The target is a YdhG-like domain-containing protein.

Target sequence: MTDAPGKPTTVDEYLATLAPDAREVVAHLRALVHETVPGLDERISYGIPTFTRDDRYVVYLAGWAHHVSLYPVPEVDDELARRIARYQDGKGTLRFPLAEPVPDDVVRAVVERLAARRDGAAG

Starting binder sequence: GIEEVKKVLSDNFPDGEAIFKRFKKDIEESNKGDRKRIYRVLSKLFKKVSPEKFLEKMILFPENAKELDEFEQ

In silico complex, binder last:
Amino acid sequence: MTDAPGKPTTVDEYLATLAPDAREVVAHLRALVHETVPGLDERISYGIPTFTRDDRYVVYLAGWAHHVSLYPVPEVDDELARRIARYQDGKGTLRFPLAEPVPDDVVRAVVERLAARRDGAAG
Amino acid sequence: GIEEVKKVLSDNFPDGEAIFKRFKKDIEESNKGDRKRIYRVLSKLFKKVSPEKFLEKMILFPENAKELDEFEQ
């Protein structure tokens, strides 16, 4: 029986499992998420960092060997669609290569839209 | 179906049981009427996509029922 090392249950534990370059980028994105949308909670769901409001997910982050992934991709206007196109992998994933600077303004715009989906209780 | 997805997660993801439990909760809260379709689509999809893409679909399908139609054609 092969025992895996401890399974992360917090985002801090998850970060500790990553190679240094992925760790730095995921940590940067984590901070950017909280700066962009104050008041989000954190958990691990699907084995990856999950940011929630009222127990509903807003955004997921995952570190891989050569990139960081952000899920999901929100509906966006034409301008933002052009800005995310080079990072988009299918309908639901943005990939940010570890070898390139994180596009903070793009990430902020995406995260704002994802959070807005949860505040759609306009009355 | 559901048992196939559970087995895929247990066999291929270190935290597969916890992932399955979260996924089951997500589909029950968001997409109760489409549950059977979601499990059927996922069980077929696993062999066609990377684990990263499979994870994406587990995140998307509970809230995005229209995307399921693209995979059942």

All structures and outcomes described here are computed, and none has been checked by experiment.

## Mutant 1: F46A

The substitution F46A, in binder helix 3, raises predicted affinity. Neither phenylalanine nor alanine maintains a contact with the target, so the effect is presumably indirect. Elsewhere, binder E56 gains packing against target T93, while binder E63 trades packing on Y57 for P72 and loses its salt bridge to R118. This mutant becomes the parent sequence, on which subsequent substitutions are made.

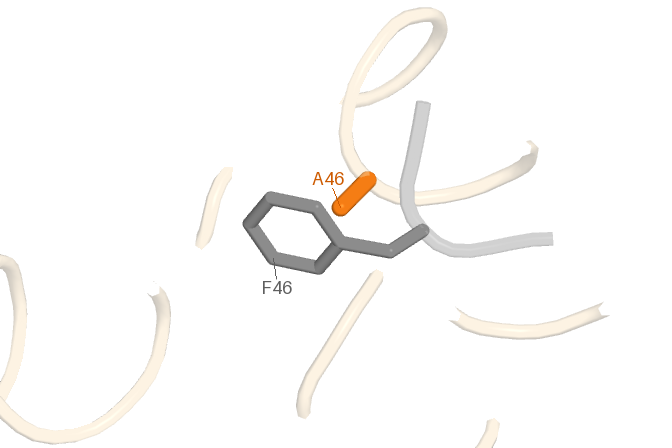
The F46A site, with no target residue near enough to draw; close-ups show old side chains in gray, new ones in orange and target residues in blue. Each close-up shows one of several predicted models, with close polar atoms joined by dashes; a bond that most other predictions lack is treated as absent in the text.

## Mutant 2: I59F

With I59F in helix 4, the binder ranks far worse than the parent sequence. The isoleucine nestles among target Y46, I48, Y60 and Y71, whereas the mutant cannot be placed reliably on the target. Phenylalanine is also hydrophobic, which suggests that the difficulty lies in fitting a larger, rigid ring into this aromatic patch.

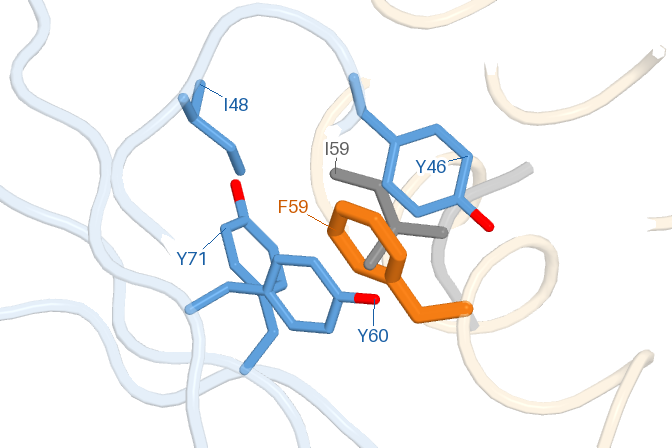
I59F with target Y46, I48, Y60 and Y71.

## Mutant 3: D26E and L60K

Combining D26E in helix 2 with L60K in helix 4 brings a large predicted loss. In the parent sequence, D26 hydrogen-bonds to target Y46, and L60 rests against target Y71, P72 and G92. The mutant has no dependable binding geometry. A longer acid could misalign the hydrogen bond, and lysine could bring charge into a nonpolar contact, but the two effects cannot be separated.

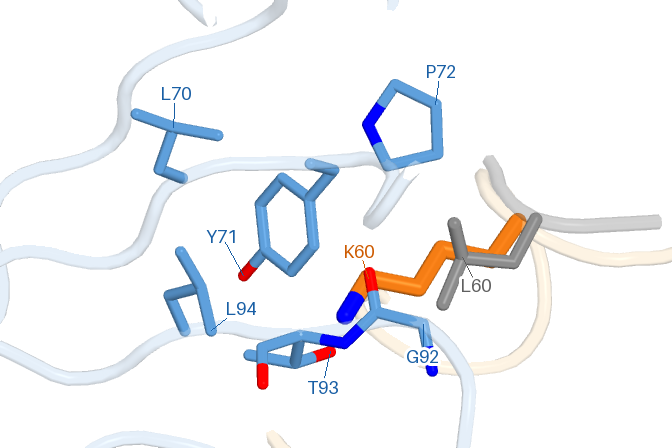
L60K, overlaid on the parent pose, with target L70, Y71, P72, G92, T93 and L94.

## Mutant 4: E63A

Predicted affinity is essentially unchanged by E63A in helix 4. The glutamate hydrogen-bonds to target Y57, lies against P72 and forms a salt bridge with R117; alanine only grazes Y57. These polar contacts may repay little more than the cost of stripping water from the charged group. The parent sequence keeps E63.

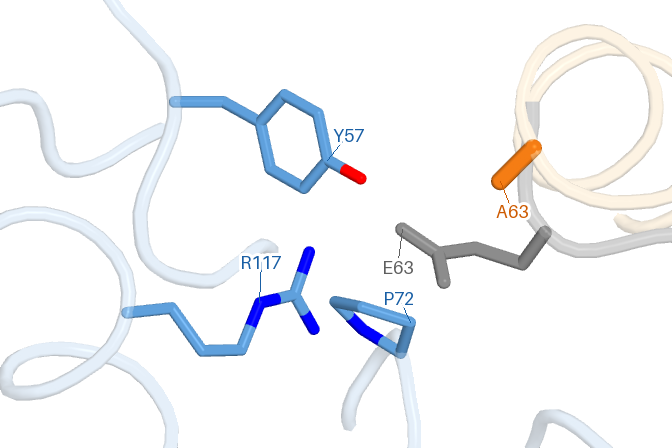
E63A beside target Y57, P72 and R117.

## Mutant 5: R22M and L60H

The mutant carrying R22M in helix 2 and L60H underperforms badly in silico. Binder R22 packs against target Y46 but lies near the like-charged R43, so methionine could in principle relieve some repulsion. No such benefit is visible, as no trustworthy complex emerges. Histidine may be too polar or the wrong shape for the leucine site, although either substitution could be responsible.

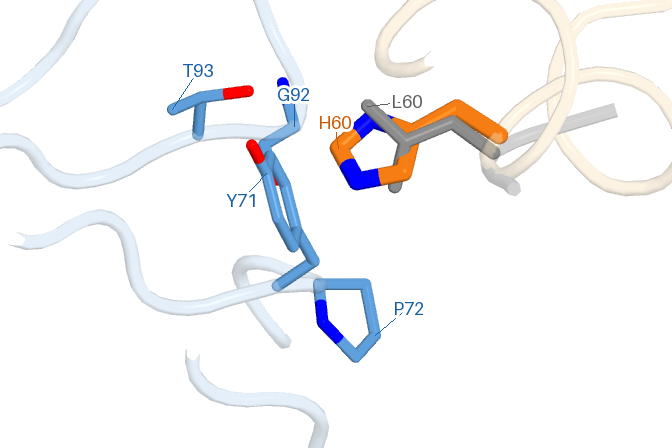
L60H, superimposed on the parent pose, with target Y71, P72, G92 and T93.

## Mutant 6: K53Q and E63D

When K53Q and E63D are made together in helix 4, the modelled interaction gets weaker. Neutral glutamine gives up the salt bridge between binder K53 and target D89. The shorter D63 still hydrogen-bonds to target Y57 but no longer reaches P72 or R117. The tolerance of E63A makes K53Q the likelier cause, though it is not tested alone.

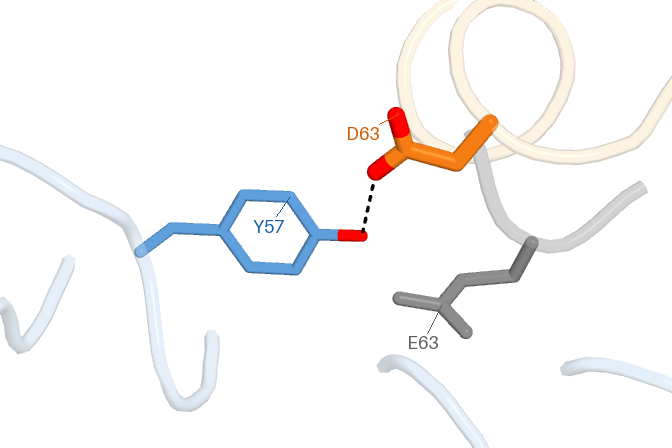
E63D and target Y57, with the parent binder laid onto the new pose.

## Mutant 7: F54L

F54L, also in helix 4, outperforms the parent sequence in silico. Neither side chain engages the target consistently, so leucine may act by adjusting the binder's own packing. Binder F13 now meets target W64, and binder D15 forms a salt bridge with target K7, while binder I59 loses contact with target I48. F54L is carried forward alongside F46A.

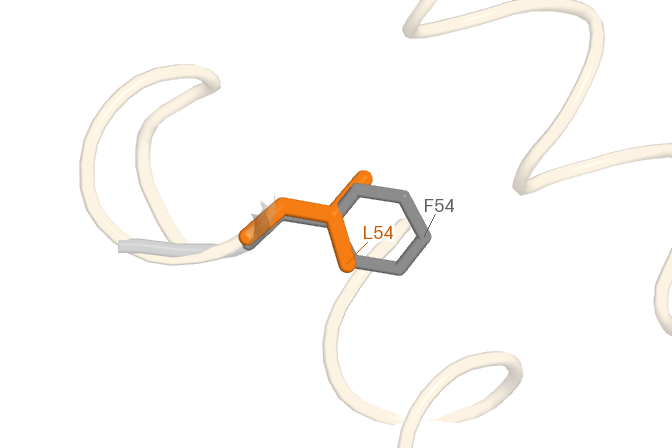
The F54L site, with no target residue close enough to be shown.

## Mutant 8: L60S

L60S causes predicted affinity to fall steeply. Leucine covers target P72 and G92 in the current parent sequence, and with serine the binder's placement becomes uncertain. A small hydroxyl side chain probably cannot replace that nonpolar packing against the target loop. Changing position 60 is therefore sufficient for a large predicted loss, consistent with the double mutants containing L60K and L60H.

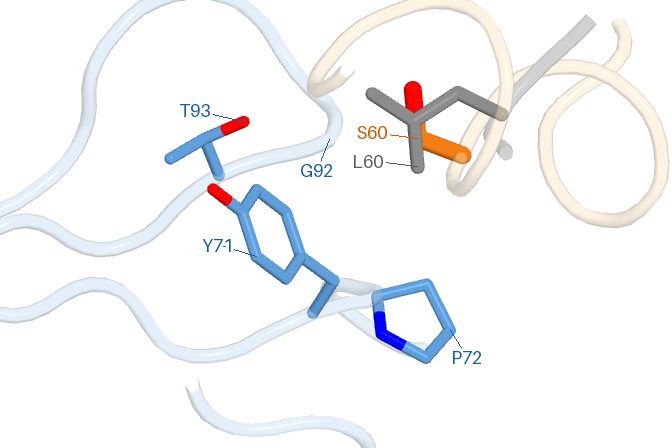
L60S near target Y71, P72, G92 and T93.

## Mutant 9: K53E

The charge reversal K53E ranks far worse. The salt bridge to target D89 disappears, glutamate finds no lasting partner, and the bridge between binder D15 and target K7 is lost as well. An acid near D89 plausibly turns attraction into repulsion, which would fit the milder result of the mutant containing neutral Q53.

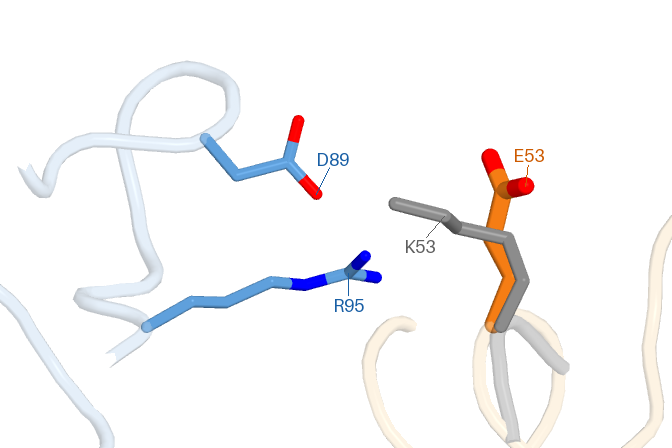
K53E with target D89 and R95.

## Mutant 10: E52K

Reversing the neighbouring charge with E52K gives a predicted loss. Lysine still lies against target W64 but lacks the glutamate's hydrogen bond to H67. Binder E56 also switches its hydrogen bond from target T93 to Y71, and binder L55 leaves W64. A long side chain seems enough for packing at position 52, whereas the polar contact appears to need an acceptor.

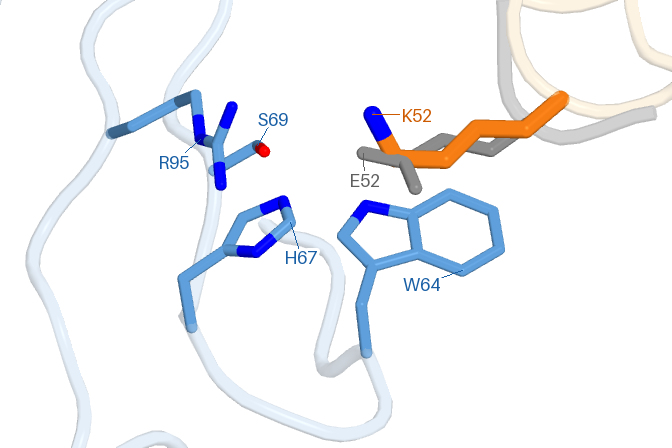
E52K among target W64, H67, S69 and R95.

## Mutant 11: A65P and E67D

With A65P and E67D in helix 5, the modelled interaction gets stronger. Binder E67 only brushes target K91 and G92, whereas D67 forms a salt bridge with K91, which in turn loses its bridge to binder E70. Position 65 has no persistent target contact before or after. The shorter acid may meet the lysine better, and proline may stiffen the local backbone, but neither can be credited alone. Both enter the parent sequence.

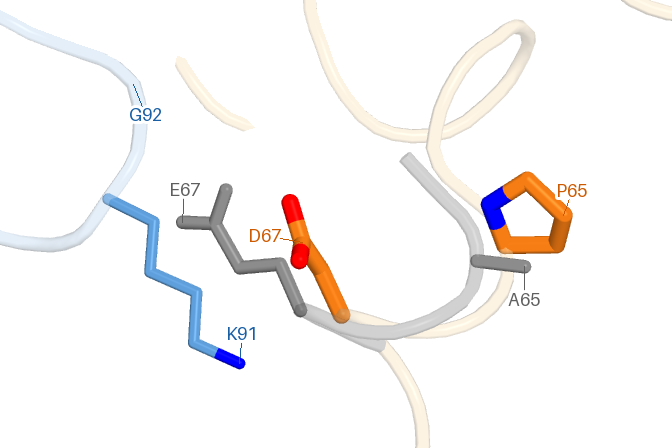
E67D and A65P with target K91 and G92.

## Mutant 12: D15E and D67E

Lengthening two binder acids, through D15E in a loop and the reversion D67E, lowers predicted affinity sharply. E15 still packs against target K7, although neighbouring binder P14 loses target P8. E67 touches target K91 without forming the salt bridge. Since charge is conserved, side-chain reach probably matters at one or both sites.

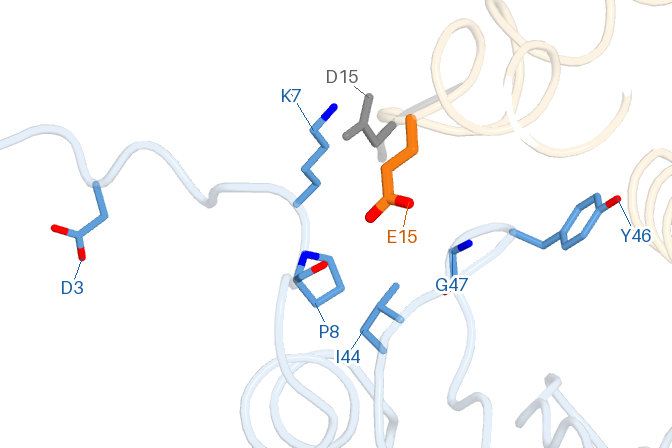
D15E with target D3, K7, P8, I44, Y46 and G47.

## Mutant 13: R22M and L60G

Pairing R22M with L60G produces a large predicted loss. In the parent sequence, R22 leans on target S45 and Y46, and L60 on P72 and G92; the mutant has no well-defined binding mode. Glycine removes the side chain and may loosen helix 4. Given the L60S result, that could be enough, and the effect of R22M itself remains unknown.

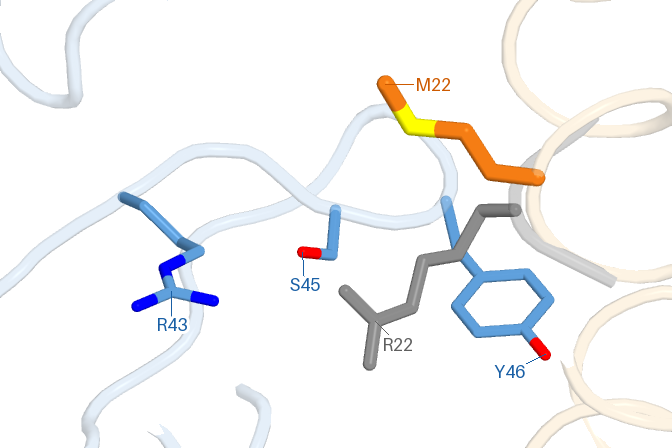
R22M, overlaid on the parent pose, with target R43, S45 and Y46.

## Mutant 14: I19V

The substitution I19V in helix 2 makes the modelled interaction much weaker. Both side chains pack against target Y46, so the contacts do not explain the result. Valine is one carbon smaller and may simply fit less snugly around the ring.

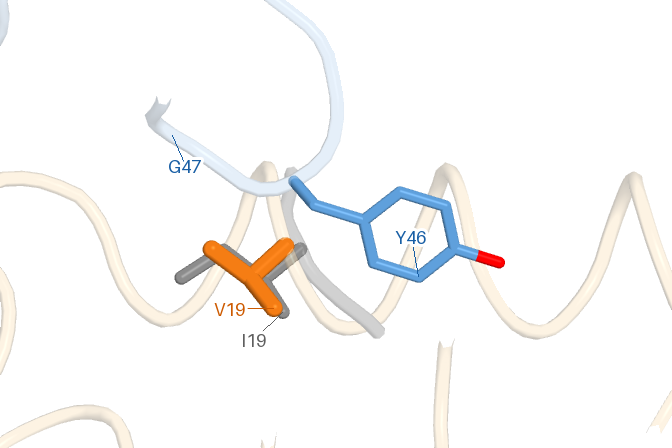
I19V beside target Y46 and G47.

## Mutant 15: I19A and I59P

Together, I19A and I59P rank far below the parent sequence. Both binder isoleucines contact target Y46, with I59 also reaching Y60 and Y71, and without them no credible pose is obtained. Alanine removes most of the packing surface, while proline is likely to distort helix 4. Their separate contributions are unresolved.

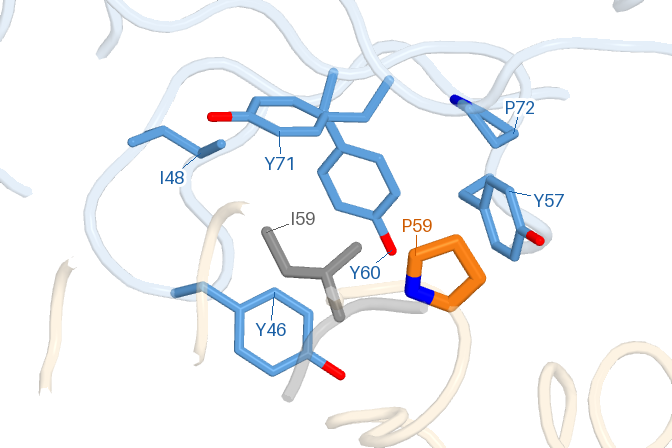
I59P with target Y46, I48, Y57, Y60, Y71 and P72.

## Mutant 16: I59W

I59W underperforms severely in silico. The isoleucine's contacts with target Y46, Y60 and Y71 give way to a complex too uncertain to interpret. As with phenylalanine, the likely explanation is that a bulky aromatic group overfills a space suited to a compact, branched side chain.

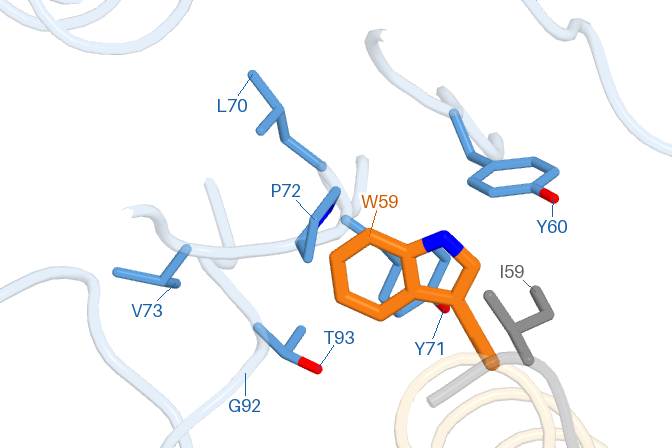
I59W, superimposed on the parent pose, with target Y60, L70, Y71, P72, V73, G92 and T93.

## Mutant 17: L55S and D67E

With L55S in helix 4 and D67E, predicted affinity falls a long way. Binder L55 spans target Y46 and W64, whereas serine retains only Y46, and E67 exchanges the salt bridge to target K91 for a glancing contact. The whole pose shifts: binder F13 moves from target W64 to Y46 and G47, and binder P14 and D15 release target P8 and K7. Losing a hydrophobic anchor, a salt bridge or both could account for this.

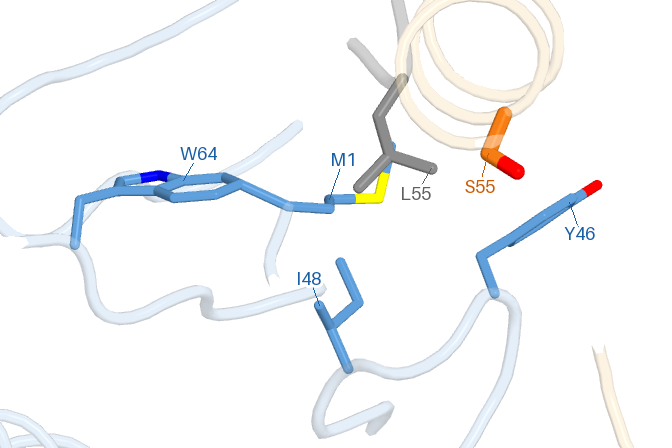
L55S with target M1, Y46, I48 and W64.

## The resulting design and the target's preferences

The best design is mutant 11, which carries F46A, F54L, A65P and E67D and ranks far better in silico than the starting binder.

Final binder sequence: GIEEVKKVLSDNFPDGEAIFKRFKKDIEESNKGDRKRIYRVLSKLAKKVSPEKLLEKMILFPENPKDLDEFEQ

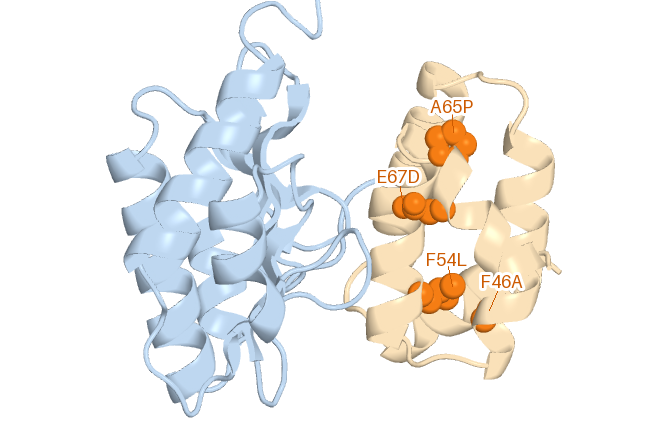
The final complex, with the target in pale blue, the binder in pale orange and the side chains that differ from the start as orange spheres.

The predictions favor a binder that fits closely around the target's aromatic residues. Target Y46 is enclosed by binder I19, R22, F23, L55 and I59, and hydrogen-bonds to binder D26. From helix 4, L55 also reaches target W64, I59 meets Y60 and Y71, and L60 covers P72 and G92. The clearest evidence supports isoleucine at 19 and 59 and leucine at 60, while leucine at 55 is supported only by a double mutant. Shortening residue 19, placing a large ring at 59 or making 60 small and polar each brings a large predicted loss.

Around this core, the predictions favor complementary polar groups on the binder: lysine at 53 for target D89, glutamate at 52 for target H67 and R95, and short aspartates at 15 and 67 for target K7 and K91, although the aspartates are assessed only in paired substitutions. Charge reversal at 52 or 53 is disfavored, whereas E63 can give way to alanine despite its several contacts. Away from the target, the preferred design has alanine at 46 and leucine at 54 in place of phenylalanines, and proline at 65 in company with D67, suggesting that residues outside the interface help determine how well it fits.